# Mutations in a minibinder against bacterial methylenetetrahydrofolate reductase

The target was a bacterial methylenetetrahydrofolate reductase, possibly a single domain of it.

Target sequence: MANPFADPFDYRVTRLSKKVAAGAEFVQTQCIYNLKRFKEWVNRVRERGLDKKVYILGGVTPLKSARMAEYMSKQVAGMDVPDDIIDRMKGVEPKEQRREGIKIAVETIMALKYMEGVHGVHIMAIEWEDIVPQIVEEAGLYPRPKTSEE

Starting binder: MSLYEKLNMPNSYLKPVLEDLLKKYTEEEIERMSKEELRKIVLERHFHVFDFGKEAMELFKRGIELGLWEIEFDEDDDDGDIVFRRKKKKRR

All structures were predicted and all binding outcomes were computed from them, so nothing here was measured.

## R45A/D51I/F84I

It would seem that R45A/D51I/F84I left predicted affinity higher than at the start. In a binder loop, D51 had only grazed the target, whereas I51 lay against target F26 and L57, plausibly a better match for these nonpolar side chains. I84 kept the strand's backbone hydrogen bonds to target E25 and F26, and A45 gave up only a marginal contact. This variant became the parent sequence, though no mutation could be credited alone.

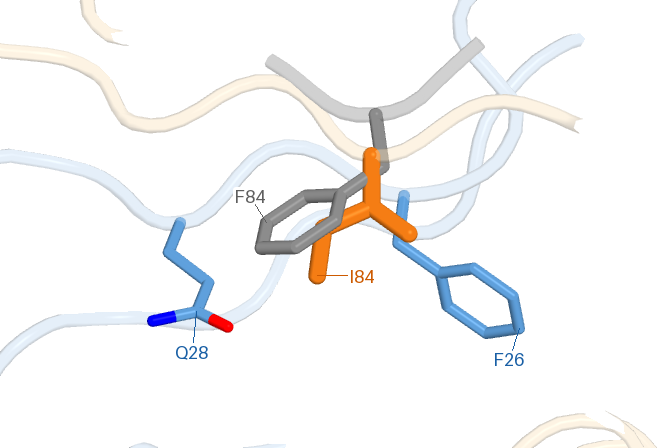
F84I beside target F26 and Q28, with the old side chain gray, the new one orange and target residues blue. Each close-up shows one of several predicted models, with close polar atoms joined by dashes; the description keeps to bonds found in a majority of the models.

## V17I/V49S/D81P

Predicted binding with V17I/V49S/D81P worsened. Helical I17 reached target M124 and S49 hydrogen-bonded to target Q28, but P81 forfeited a salt bridge to target K19. Binder Y13 also left target C31, V76 and M79. These losses may have outweighed the gains, and the variant was dropped.

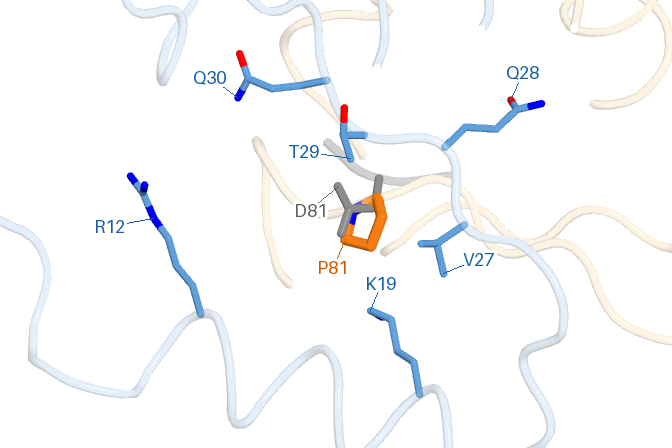
D81P with target R12, K19, V27 and Q28.

## F52L/D77E/D79L

With F52L/D77E/D79L, predicted binding came out far weaker than for the parent sequence, and the binder could not be placed reliably. In the parent, loop residue F52 had rested against target L112, K113 and V118, while D79 had paired with target R12, R15 and K19. Shrinking the former or neutralizing the latter could each have been costly.

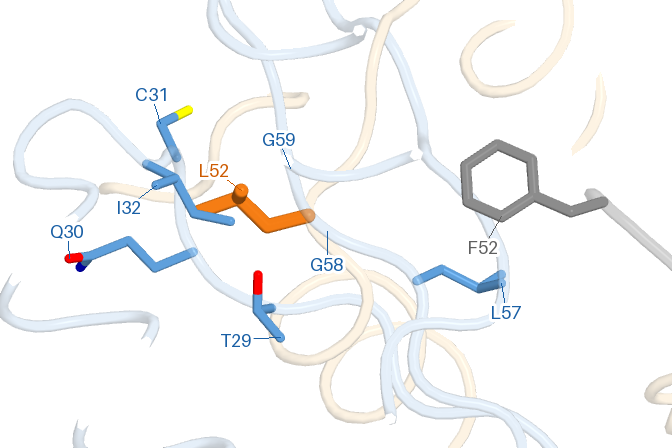
F52L laid onto the earlier design's pose, near target C31, I32 and L57.

## P16M/H46I/D78F

P16M/H46I/D78F appeared to raise predicted affinity. In the binder's second helix, P16 had touched only target I126, while the longer M16 also reached Y71, M72 and V76. I46 found target M124, F78 settled against target G78, and binder Y13 gained a hydrogen bond to target T61. Wider nonpolar coverage probably helped, and all three mutations entered the parent sequence.

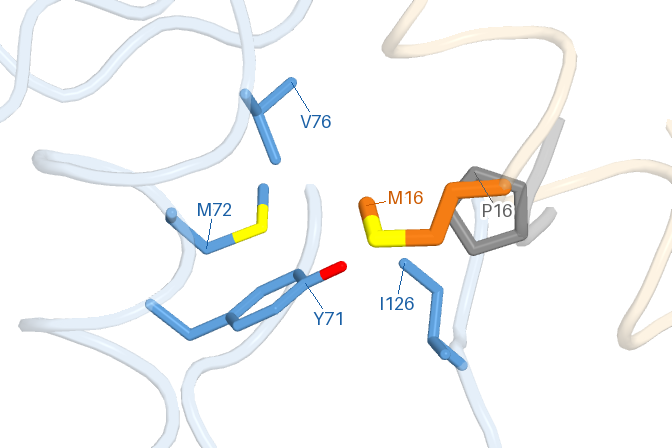
P16M with target Y71, M72, V76 and I126.

## D77F/D79Q/I82Y

Modelled binding with D77F/D79Q/I82Y worsened sharply. Y82 added a hydrogen bond to target H122, but F77 made no lasting contact and Q79 lost the salt bridges to target R12, R15 and K19. Stripping acids from the loop facing this basic helix was a likely cause. The parent sequence was kept.

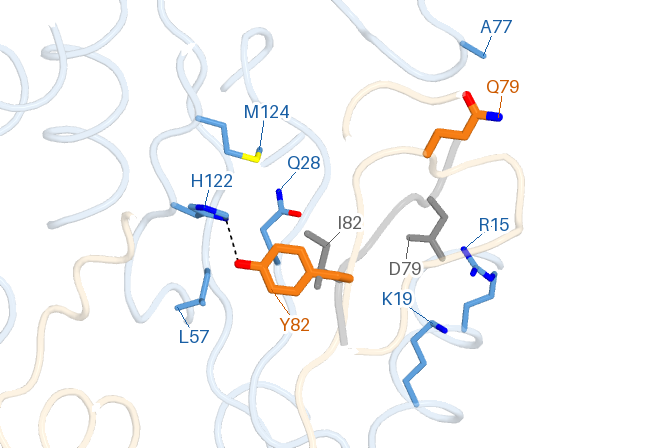
I82Y and D79Q with target R15, K19, Q28 and H122.

## I84L

With I84L, predicted binding came out about equal to the parent sequence. Leucine preserved the backbone bonds to target E25 and F26 and the side-chain contact with F26, losing only Q28. That contact was evidently dispensable, though I84 was retained.

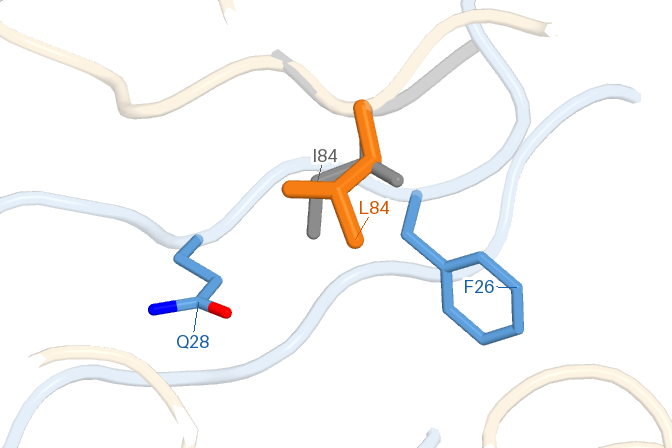
I84L with target F26 and Q28.

## F52H/F60L/D74P

F52H/F60L/D74P seemed to leave predicted affinity much lower, with no dependable binding geometry. The mutations put a polar ring at the largely nonpolar site of F52, shrank a helical side chain that had met target F26, and removed an acid paired with target R15 and K19. Their effects could not be separated, and none was kept.

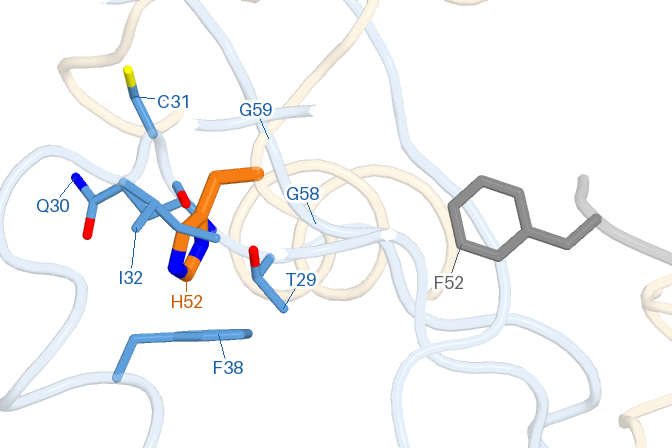
F52H laid onto the earlier design's pose, near target C31, I32 and F38.

## E58N/F60M/I82N

Computed binding with E58N/F60M/I82N deteriorated greatly, and the complex was too uncertain to interpret. E58 had made no stable contact, F60 had touched target F26, and I82 had bonded through its backbone to target Q28. Asparagine favors strands less than isoleucine does, so it may have unsettled that pairing. The variant was discarded.

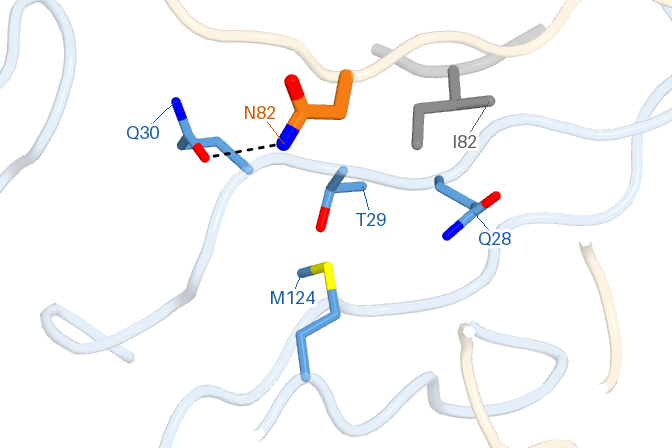
I82N with target Q28, T29, Q30 and M124.

## S12M/F52H/K54N

With S12M/F52H/K54N, predicted binding came out far below the parent sequence, again without a trustworthy placement. S12 had only skimmed target V76 and A77, and K54 had leaned on target P145. The recurrence of F52H suggested that this arrangement depended on the phenylalanine, although it was never mutated alone. The parent sequence stood.

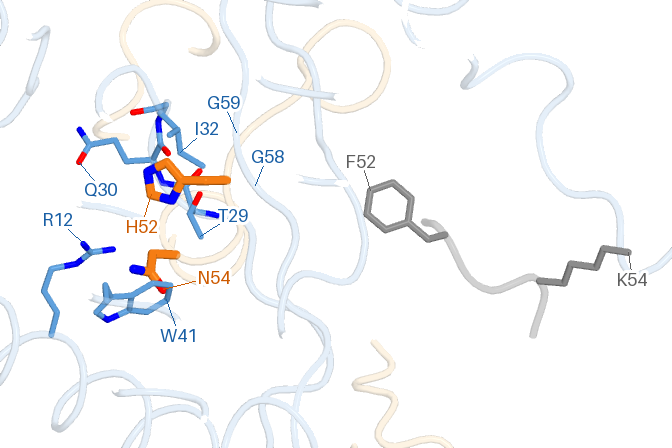
F52H and K54N laid onto the earlier design's pose, near target R12, C31, I32 and W41.

## D74K/F78L/I82L

It would seem that D74K/F78L/I82L left predicted affinity much lower. L82 kept the backbone pairing with target Q28, and L78 touched target R15 instead of G78. K74 lost the salt bridges to target R15 and K19, making charge reversal beside that helix the leading suspect. The variant was set aside.

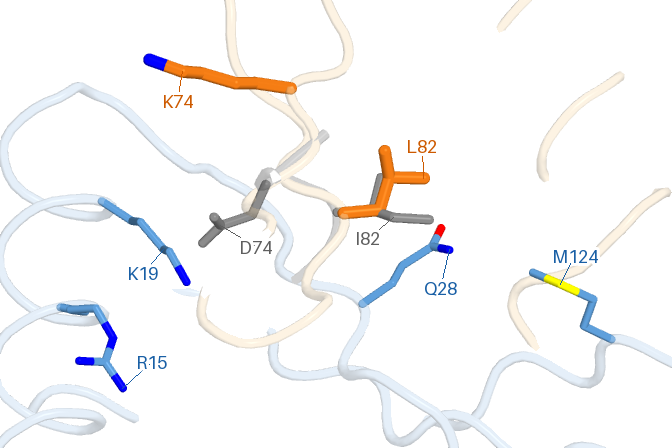
I82L and D74K with target R15, K19, Q28 and M124.

## H48I/D81M/I84R

Predicted binding with H48I/D81M/I84R fell steeply. I48 could not reproduce the histidine's hydrogen bond to target E129, and M81 lost the salt bridge to target K19. R84 no longer paired with the backbone of target E25 and F26, suggesting that a long, charged side chain suited this strand position poorly. None was adopted.

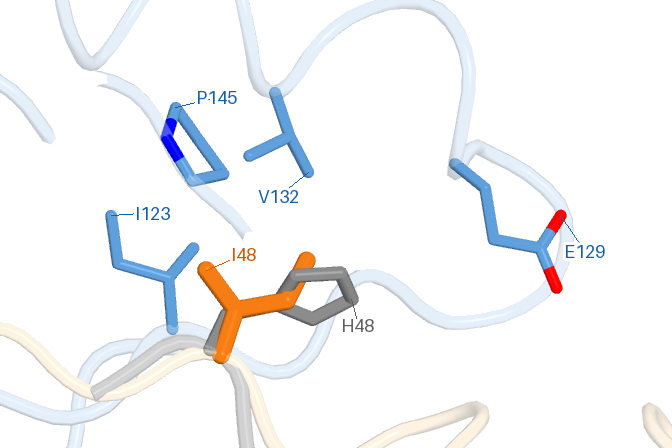
H48I with target I123, E129, V132 and P145.

## D20N/H48F/W69M

With D20N/H48F/W69M, modelled binding came out far weaker than for the parent sequence. N20 removed a like-charge approach to target E127 but also lost a hydrogen bond to its backbone. F48 gave up the bond to target E129, and M69 hardly reached target E25 and F26, which the broad tryptophan had covered. Any electrostatic relief was apparently outweighed, and the variant was dropped.

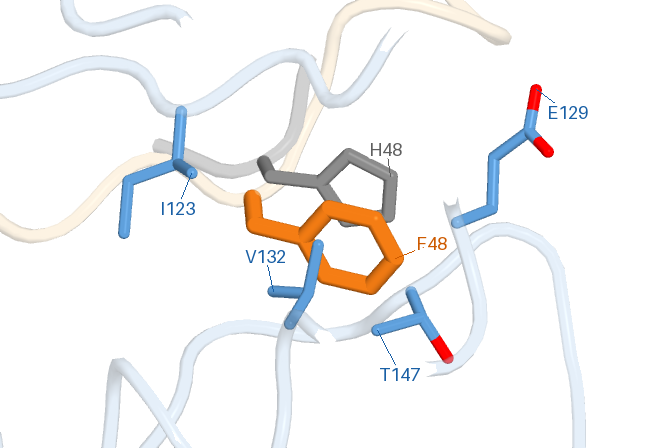
H48F with target I123, E129, V132 and T147.

## V49M

V49M appeared to lower predicted affinity. Methionine reached target Q28 and L57, which valine had only brushed, but binder H48 lost side-chain contact with target I123, and binder D74 lost its salt bridge to target R15. The extra bulk may have displaced the binder, so added local contact brought no net benefit. V49 stayed.

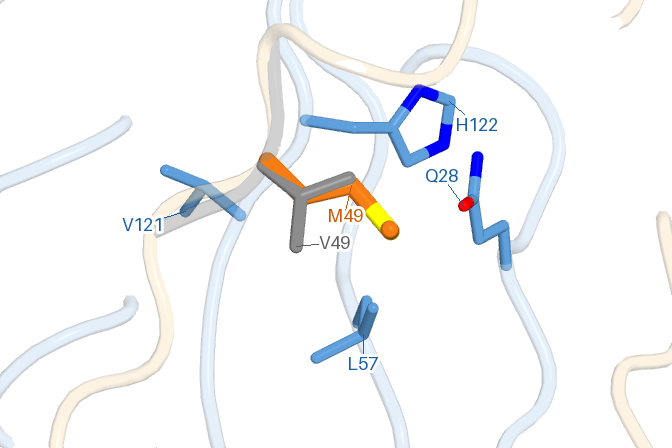
V49M with target Q28, L57, V121 and H122.

## Y13F/M16F/D76N

Computed binding with Y13F/M16F/D76N worsened greatly, leaving the binder's position unresolved. F13 lacked the hydroxyl that had bonded to target T61, and F16 put a rigid ring where methionine had fitted among target Y71, M72, V76 and I126. D76 had made little contact, so the helix mutations seemed the likelier causes. The parent sequence was unchanged.

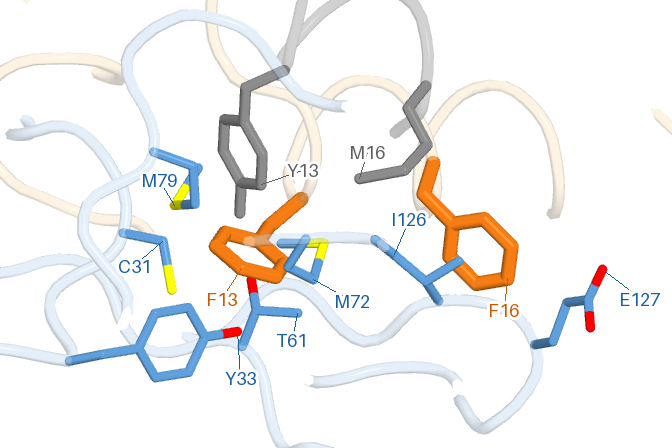
Y13F and M16F laid onto the earlier design's pose, near target C31, T61, M72 and I126.

## F50Q/K54M/F78E

With F50Q/K54M/F78E, predicted binding came out much weaker than for the parent sequence, and the binder shifted. F50 had bonded to the backbone of target V121 and nestled among V121, I123, V136 and L141; polar Q50 retained only L141. M54 lost target P145, and binder Y13 lost its bond to target T61. A new salt bridge from E78 to target R15 evidently did not compensate, and the variant was rejected.

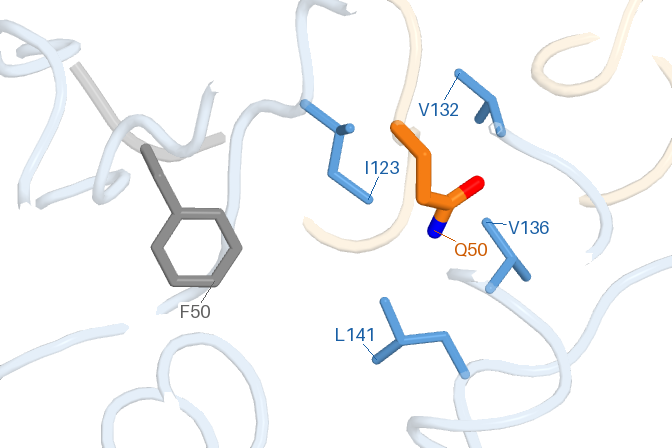
F50Q with target I123, V132, V136 and L141, the old binder laid onto the new pose.

## F50G

It would seem that F50G left predicted affinity higher. G50 gave up the ring's contacts and bonded through its backbone to target R144, while its neighbors slid along the target by one residue. Binder I51 took over the pairing with target V121 and the contacts with V136 and L141, V49 replaced H48 in pairing with target I123, and F52 moved to target L57. Glycine's flexibility probably allowed this new register, which kept the nonpolar site filled. The variant became the parent sequence.

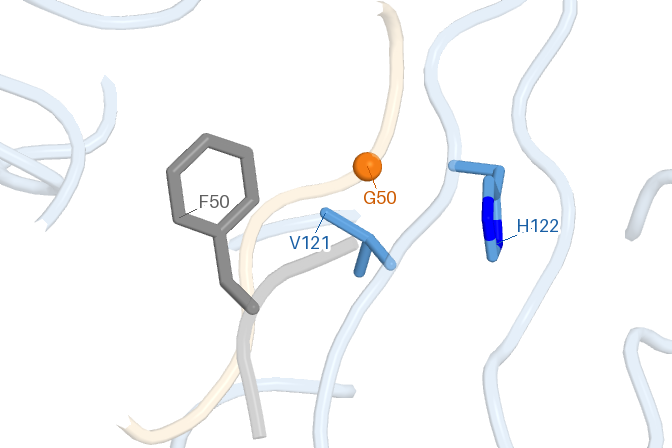
F50G with target V121 and H122, the old binder laid onto the new pose.

## V17E/D20E/H48T

Predicted binding with V17E/D20E/H48T dropped heavily. V17 had lain against target M124 and I126, but E17 instead paired with target R144 as the binder moved. E20 lost target I126 and E127, binder Y13 lost target Q30, C31 and T61, and position 48 remained peripheral. A charge on the helix's nonpolar face plausibly dislodged it. The variant was not kept.

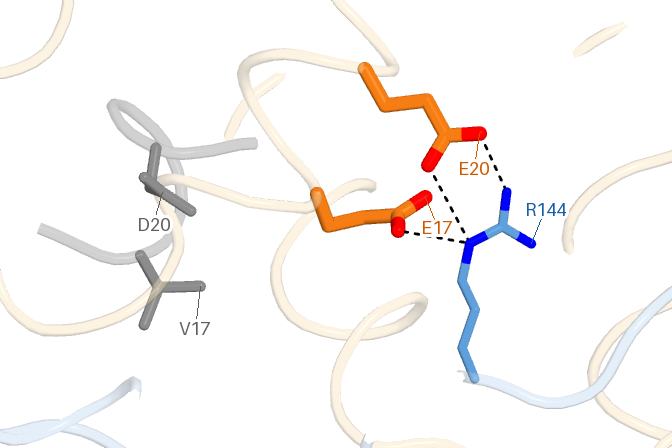
D20E and V17E with target R144, the old binder laid onto the new pose.

## V49F/F60Y/D74K

With V49F/F60Y/D74K, predicted binding came out far weaker than for the parent sequence. F49 lost valine's backbone pairing with target I123 and its contacts with H122 and M124, perhaps through crowding. Y60 still met target F26, while K74 again forfeited the salt bridges to target R15 and K19. The parent sequence was retained.

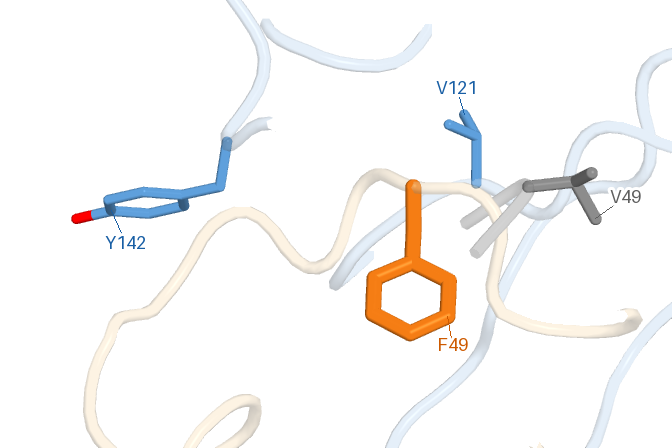
V49F with target V121 and Y142, the old binder laid onto the new pose.

## The final design and what the predictions favored

The best design carried P16M/R45A/H46I/F50G/D51I/D78F/F84I. Its interface was confidently modelled, and its predicted binding was far better than at the start.

Final binder: MSLYEKLNMPNSYLKMVLEDLLKKYTEEEIERMSKEELRKIVLEAIFHVGIFGKEAMELFKRGIELGLWEIEFDEDDFDGDIVIRRKKKKRR

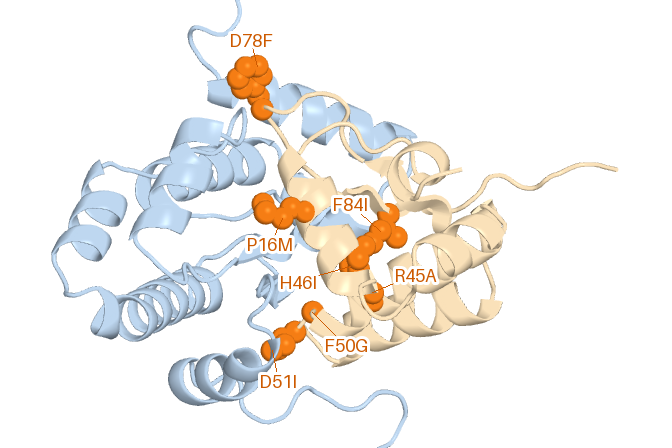
The final complex, with the target pale blue, the binder pale orange and side chains that differ from the start as orange spheres.

The predictions favored backbone pairing with two target strands. Binder I82 and residue 84 ran along target E25 to Q28, with isoleucine or leucine serving equally at 84, and W69 and F60 covered target F26. Binder V49 and I51 paired with target I123 and V121. This segment did best with compact valine at 49, glycine at 50 and a nonpolar side chain at 51 facing target V136 and L141.

On the binder's second helix, the favored residues were Y13, hydrogen-bonded to target T61, and nonpolar M16 and V17 against target Y71, M124 and I126. Opposite target R12, R15 and K19, the predictions favored acids at binder positions 74, 79 and 81.

They disfavored removing or reversing those acids, enlarging V49, placing charge at 17 or 84, and replacing I82. Replacing F52 also fared badly, though only before the register changed. Most of these preferences were inferred from combined mutations, since only I84L, V49M and F50G were tested alone.